Student: The target is PurS, a phosphoribosylformylglycinamidine synthase subunit from a Trueperaceae bacterium: MPEFRAVVLVMLKPSLLDPQGRAVERTVQRLGSKNVKDMRIGKRIELFIEGDREAVEVQLEGLAREVLSNPITEDFSIQLSEL

The starting nanobody is: QVQLVESGGGLVQAGDSLRLSCAASGRTFSDYSIGWFRQALGKEREFVAVINSSGTITYYTDSVKGRFTISRDNAKNTVYLQMNSLKPEDTAVYYCARARKGSTLGKDSQNKVDYWGQGTQVTVSS

Structure prediction before any mutation:
Amino acid sequence: MPEFRAVVLVMLKPSLLDPQGRAVERTVQRLGSKNVKDMRIGKRIELFIEGDREAVEVQLEGLAREVLSNPITEDFSIQLSEL
Amino acid sequence: QVQLVESGGGLVQAGDSLRLSCAASGRTFSDYSIGWFRQALGKEREFVAVINSSGTITYYTDSVKGRFTISRDNAKNTVYLQMNSLKPEDTAVYYCARARKGSTLGKDSQNKVDYWGQGTQVTVSS
């Protein structure tokens, strides 16, 4: 079976406030980087998965939507690579 | 019935960027994986990148990873290929491709394509 590396990126939806991003933004501005704005923070999730590519894509999208992200508050993307 | 129209090709220098667009006439792309293939002079058409119907999964051939980004805007029925850090080896005619419903695209997947665009030339000089 082919093996893949998947990189799943999870970010808060753009319409939602990101308090952690805002807090870090204020800290870096206080330390001198005053030109930094609109900082947002998310998760990068890396995993390996085996299977037929079409089946793996269905499985990964389901995992990302149901387990790895909160579909109400977050968006996800997946970059898939064959090993 | 479905026509795919590529645009955005041209002549550029190595290291430059280009953005290709693929627009469908009439019907939406939203149920389909959409990809890009390319064909250099004297070579077989090769897979470049694909994005799934919802736009959440991308997959790239090794030679373009980190340099090319595929994206889609289903409201505009359009798929994009952002090509950064272009190399002379990227010189080719680039074709937009719609996969058959339920299929995706990759190496040796030409038989899974139900519609091809006419192609747009990208030429990268040193």
């Amino acid at each position: 079976m082919p093996e893949f590396r998947a990189v799943v990126l999870v970010m808060l939806k753009p319409s939602l406030l990101d308090p952690q991003g805002r807090a870090v933004e204020r800290t870096v501005q206080r330390l001198g980087s005053k030109n930094v704005k609109d900082m947002r923070i998310g998760k990068r999730i890396e995993l390996f998965i085996e299977g037929d590519r079409e089946a793996v894509e269905v499985q990964l999208e389901g995992l990302a939507r149901e387990v790895l992200s909160n579909p109400i508050t977050e968006d996800f993307s997946i970059q898939l690579s064959e090993l | 019935q479905v026509q795919l129209v590529e645009s955005g090709g041209g002549l550029v220098q190595a290291g430059d960027s280009l953005r290709l667009s693929c627009a469908a006439s009439g019907r939406t792309f939203s149920d389909y994986s959409i990809g890009w293939f390319r064909q250099a002079l004297g070579k077989e058409r090769e897979f470049v990148a694909v994005i799934n119907s919802s736009g959440t999964i991308t997959y790239y051939t090794d030679s373009v990873k980190g340099r090319f980004t595929i994206s889609r805007d289903n409201a505009k029925n359009t798929v994009y290929l952002q090509m950064n850090s272009l190399k002379p080896e990227d010189t080719a005619v680039y074709y937009c491709a719609r996969a058959r419903k339920g299929s995706t695209l990759g190496k040796d997947s030409q038989n899974k394509v139900d519609y091809w665009g006419q192609g747009t030339q990208v030429t990268v000089s040193s």

Where do they meet?

Tutor: The binder's CDR2 pairs backbone to backbone with the target strand spanning F76 to E82. CDR2 and CDR3 also reach a target helix bearing R53, E54, E57 and E61. Numbering is sequential along each chain, with no antibody scheme. All structures and binding effects here are computed, not measured.

Student: Swaps are always in the binder, and their contact partners in the target. What about S103K in CDR3, where serine grazes target E54?

Tutor: Computed binding goes up, and this becomes the running best. Lysine also only grazes E54, but its positive charge may suit the acidic helix.

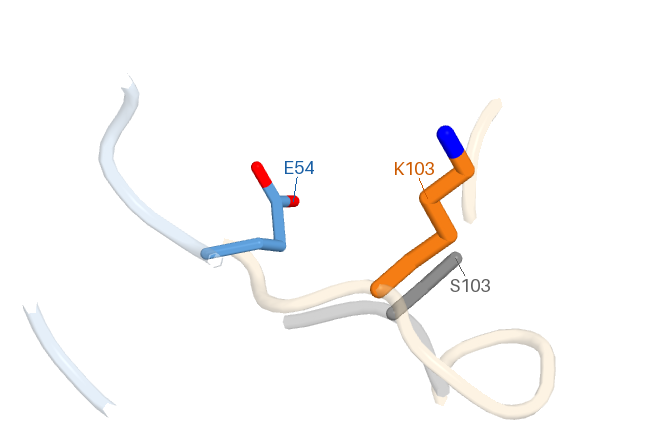
S103K near target E54, with the old side chain gray, the new one orange and target residues blue. Each close-up shows one of several predicted models, with close polar atoms joined by dashes; the discussion ignores those that don't recur across predictions.

Student: And G102H? That CDR3 glycine also skims target E54.

Tutor: It is predicted to be harmless, but brings no gain and is not kept. Histidine stays just as peripheral.

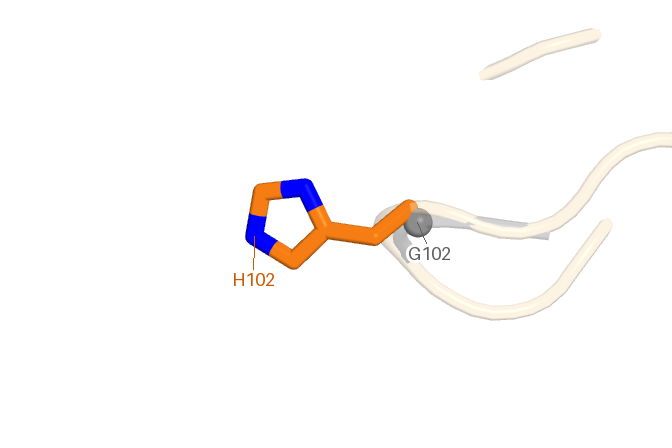
G102H, with no target residue close enough to draw.

Student: In CDR2, T58 makes backbone hydrogen bonds with target I78 and L80. What does T58N do?

Tutor: Computed binding goes down. Those bonds persist, so the contacts don't explain it. Asparagine may be less suited to a strand.

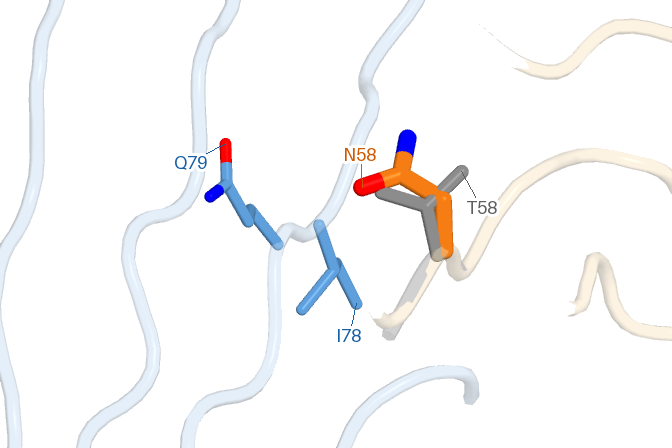
T58N beside target I78 and Q79.

Student: How about S54I+L105F? S54 in CDR2 hydrogen-bonds to target E61, and the backbone of L105 in CDR3 to target R53.

Tutor: The pair is predicted to be harmful. F105 keeps the backbone bond, while I54 merely rests against E61. Leaving a carboxylate without its hydroxyl partner could be costly, though either swap may be responsible.

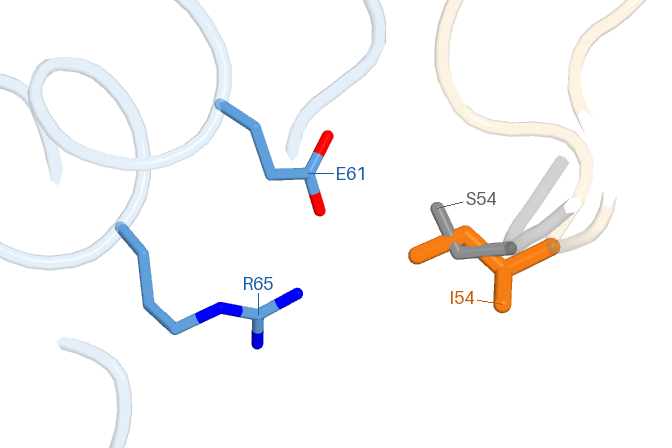
S54I with target E61 and R65.

Student: Take Y59T+G102H. Y59 in CDR2 lies against target R53, L80, S81 and E82, hydrogen-bonding to E82; G102 skims E54.

Tutor: Computed binding holds about steady, so the running best stands. T59 gives up S81 and E82 but hydrogen-bonds to R53 and the L80 backbone. Binder I57 reaches L80, and binder T104 bonds to E57, while T104 and L105 lose their bonds to R53. Gains and losses may cancel.

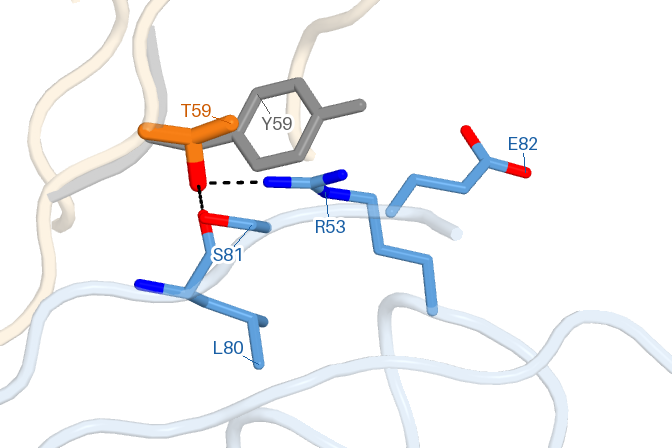
Y59T among target R53, L80, S81 and E82.

Student: What of T56P+L105A? T56 in CDR2 hydrogen-bonds to target E61, touches F76 and pairs with the I78 backbone. L105 has its backbone bond to R53.

Tutor: Computed binding goes down sharply. Proline retains F76 and a backbone bond to I78, but loses the E61 bond, and A105 hardly reaches R53. Binder Y59 also leaves S81 and E82, bonding to E57. The lost bonds probably matter, but the swaps can't be separated.

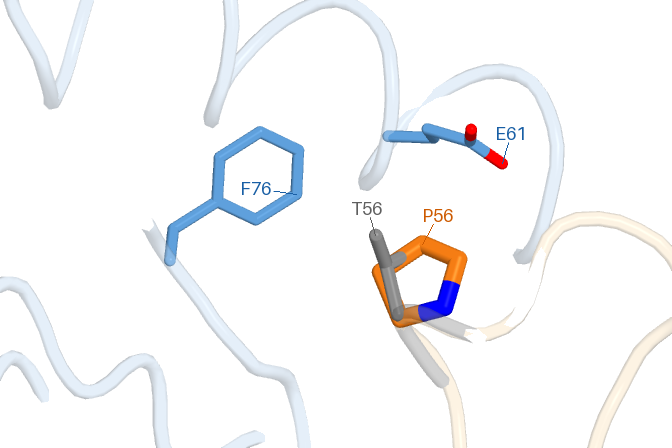
T56P with target E61 and F76.

Student: And T56E alone, replacing that threonine by target E61, F76 and I78?

Tutor: It is predicted to be very harmful. Glutamate forms a salt bridge with target R65 but sits close to E61. Repulsion in place of a hydrogen bond likely outweighs the bridge.

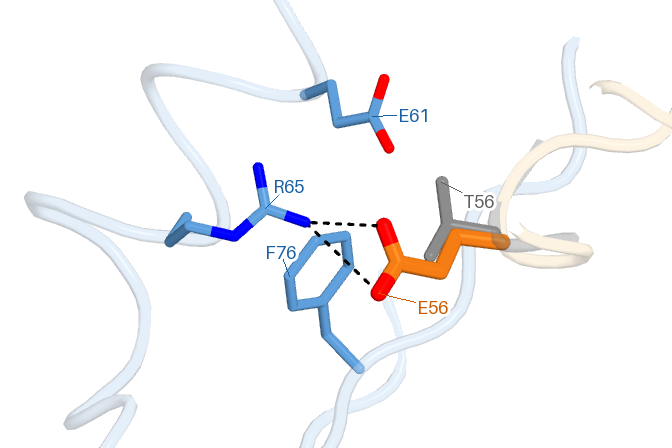
T56E with target E61, R65 and F76.

Student: N52 in CDR2 only brushes target E57 and E61. What happens with N52D?

Tutor: Computed binding goes down steeply, and no reliable pose emerges. A negative charge beside those glutamates is a plausible cause.

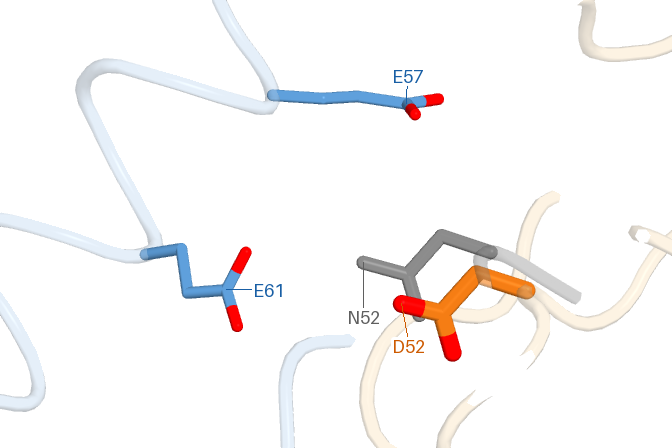
N52D near target E57 and E61.

Student: What about T58S, where threonine pairs with the target's I78 and L80 backbone?

Tutor: That is predicted to be harmless, though not adopted. The pairing remains, and threonine's methyl appears dispensable. Unlike asparagine, serine preserves a small side chain with a hydroxyl.

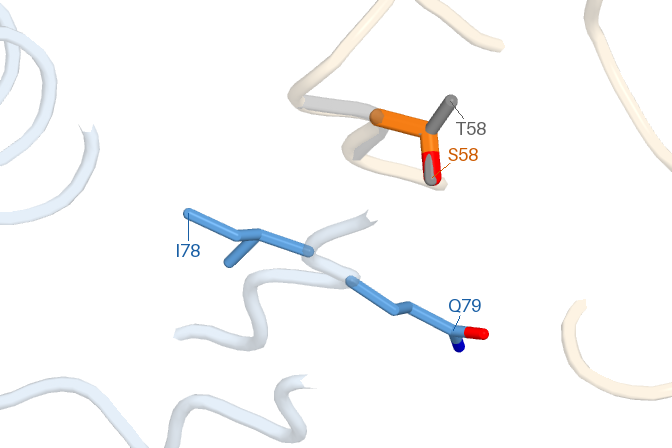
T58S beside target I78 and Q79.

Student: And G102H+K107R in CDR3? G102 skims target E54, and K107 has no lasting contact.

Tutor: Computed binding is essentially unchanged, and neither swap is kept. H102 stays marginal and R107 finds no stable partner.

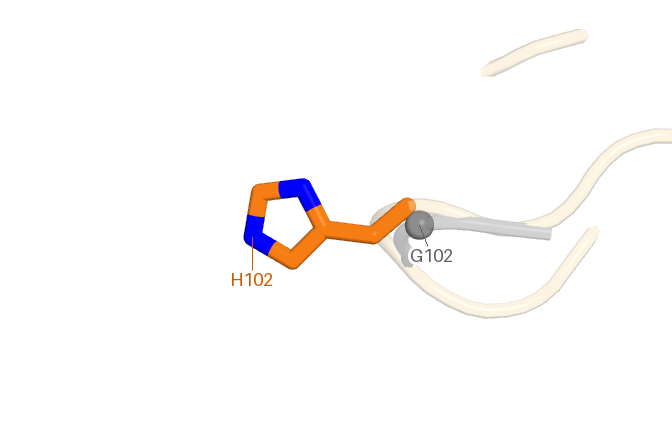
G102H, without any target residue in drawing range.

Student: How does T56W fare, given threonine's bond to target E61 and contacts with F76 and I78?

Tutor: The swap is predicted to be severely harmful. Tryptophan lies against E61 and F76 and keeps the backbone pairing, but loses the E61 bond, even as binder N52 gains one. Every replacement so far removes the small hydroxyl side chain, which seems important here.

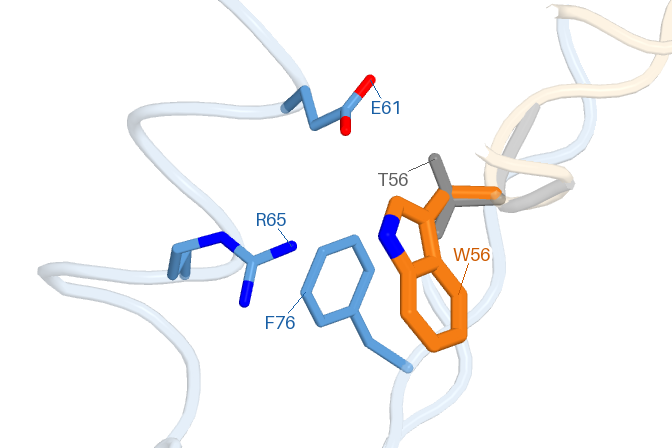
T56W with target E61, R65 and F76.

Student: Consider N52H+K103Y. N52 brushes target E57 and E61, and K103 grazes E54.

Tutor: Computed binding goes far down, with no dependable pose to inspect. Histidine may crowd the helix, or losing lysine's charge may hurt; this variant can't distinguish them.

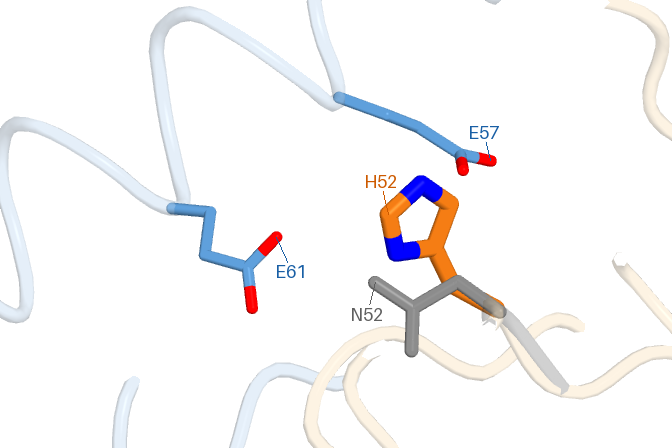
N52H near target E57 and E61, with the variant laid onto the earlier design's pose.

Student: What does L105T do to the backbone bond with target R53?

Tutor: The swap is predicted to be harmful, although that bond survives. Neighboring binder T104 loses contact with E57, so leucine may help shape CDR3.

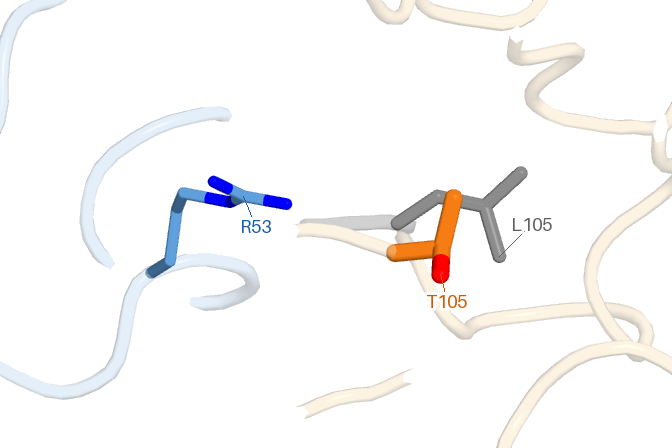
L105T beside target R53.

Student: And Y59F+K103Y? Y59 covers target R53 and L80 through E82, bonding to E82, while K103 grazes E54.

Tutor: A large drop in computed binding follows. Phenylalanine keeps the packing without the hydrogen bond, and Y103 remains marginal. The Y59T variant lost that bond harmlessly but gained others. Uncompensated loss here, the missing lysine, or both could be responsible.

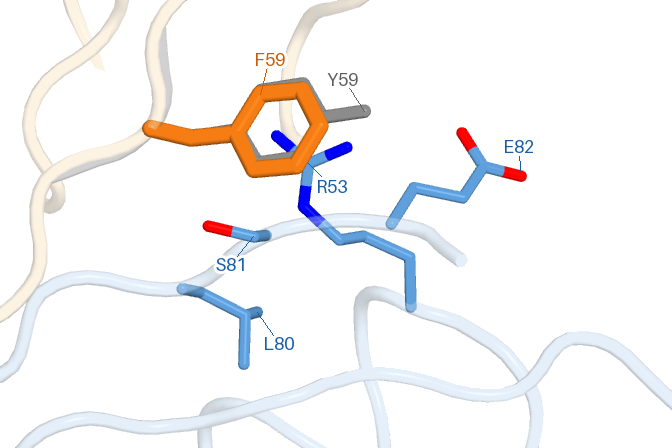
Y59F among target R53, L80, S81 and E82.

Student: What about N52Y alone, at that light contact with target E57 and E61?

Tutor: It is predicted to be strongly harmful, and the pose becomes uncertain. Tyrosine is neutral, so charge can't explain every result here. The position may need something both compact and uncharged.

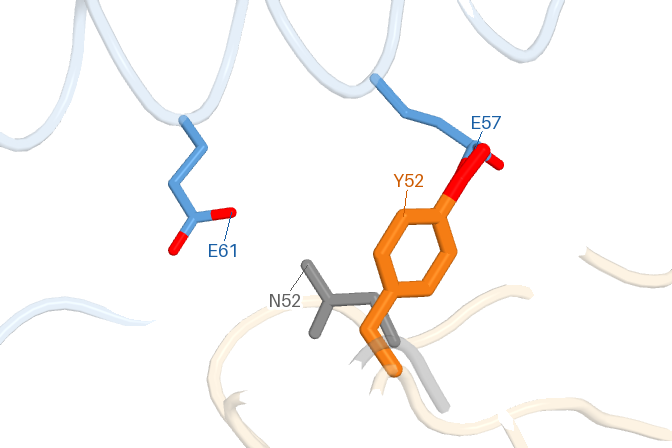
N52Y near target E57 and E61.

Student: How about I57L+T104G? I57 in CDR2 nestles against target E57 and I78. T104 in CDR3 touches R53, E54 and E57, hydrogen-bonding to R53 and, through its backbone, E54.

Tutor: Computed binding goes down heavily, leaving no trustworthy pose. Leucine changes the packing shape, while glycine removes a hydroxyl and adds flexibility. Either could unsettle the interface.

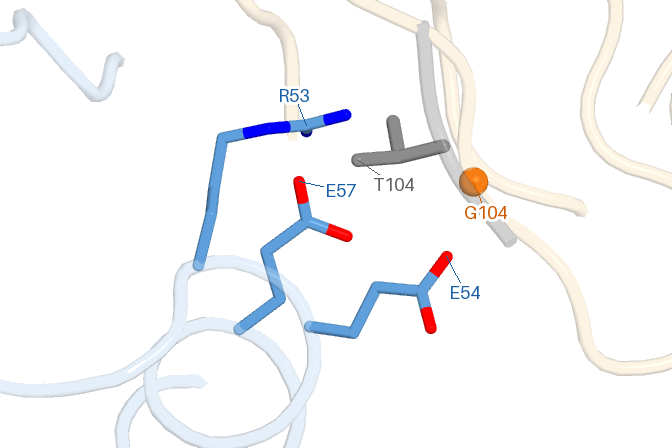
T104G with target R53, E54 and E57.

Student: And Y59T+K107R? Y59 spans target R53 and L80 through E82, and K107 has no regular partner.

Tutor: Together they are predicted to be helpful, giving a new running best. T59 hydrogen-bonds to R53 and the L80 backbone. R107 now engages E82 with a salt bridge and a backbone hydrogen bond. Binder I57 gains L80, though T104 and L105 lose their R53 bonds. Neither swap helped alongside G102H, so the smaller threonine may be freeing E82 for arginine.

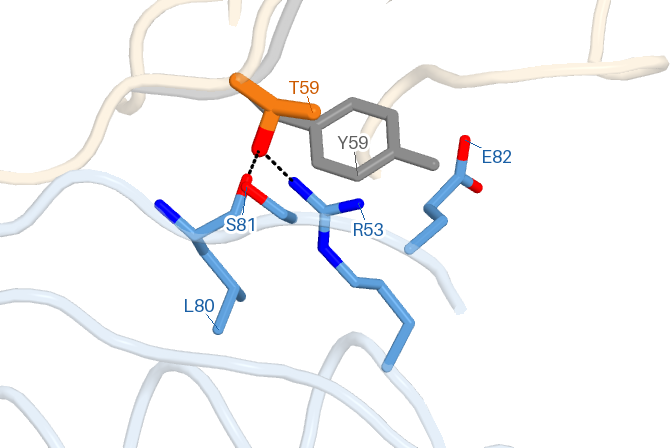
Y59T with target R53, L80, S81 and E82.

Student: What about T104S? Threonine now rests on target R53, E54 and E57, with a backbone bond to E54.

Tutor: Computed binding goes up, and the swap is kept. Serine retains the E54 bond and hydrogen-bonds to R53 and E57. Binder L105 regains its R53 bond, and K103 settles against E54. Removing the methyl probably lets the hydroxyl and loop fit more closely.

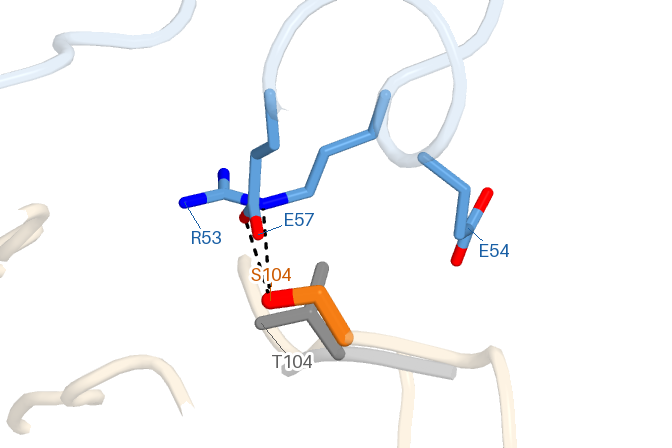
T104S with target R53, E54 and E57.

Student: Which design is best overall?

Tutor: The one carrying Y59T+S103K+T104S+K107R, whose predicted binding is far better than the start's: QVQLVESGGGLVQAGDSLRLSCAASGRTFSDYSIGWFRQALGKEREFVAVINSSGTITTYTDSVKGRFTISRDNAKNTVYLQMNSLKPEDTAVYYCARARKGKSLGRDSQNKVDYWGQGTQVTVSS

Its modelled interface is confident. Binder R107 still contacts target E82, though the salt bridge is no longer evident.

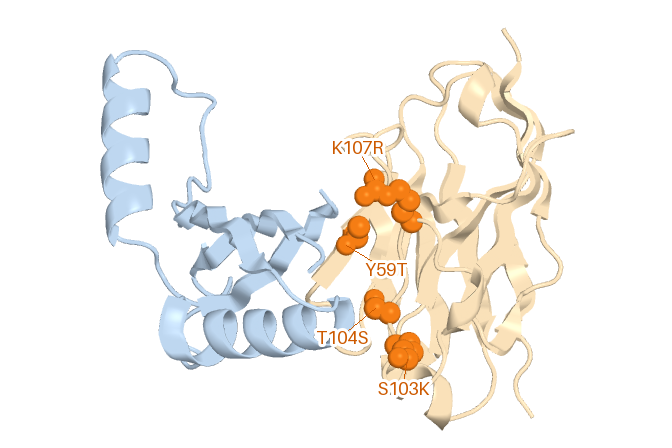
The final complex, target pale blue and binder pale orange, with side chains that differ from the start as orange spheres.

Student: So what does this target want?

Tutor: The predictions favor CDR2 pairing with target I78 and L80, with threonine or serine at binder position 58 and I57 packed alongside. They favor small hydroxyl side chains facing the charged helix: binder S54 and T56 for target E61, and binder T59 and S104 for target R53, with S104 also reaching E57. Lysines at binder 103 and 112 suit target E54, L105 seems to support the loop, and R107 suits target E82 when combined with T59. The support for S54 and I57 is less direct, since they changed only in paired swaps.

The predictions disfavor acidic or bulky residues at binder 52 and 56, asparagine at 58, and giving up the hydrogen bonds to target E61.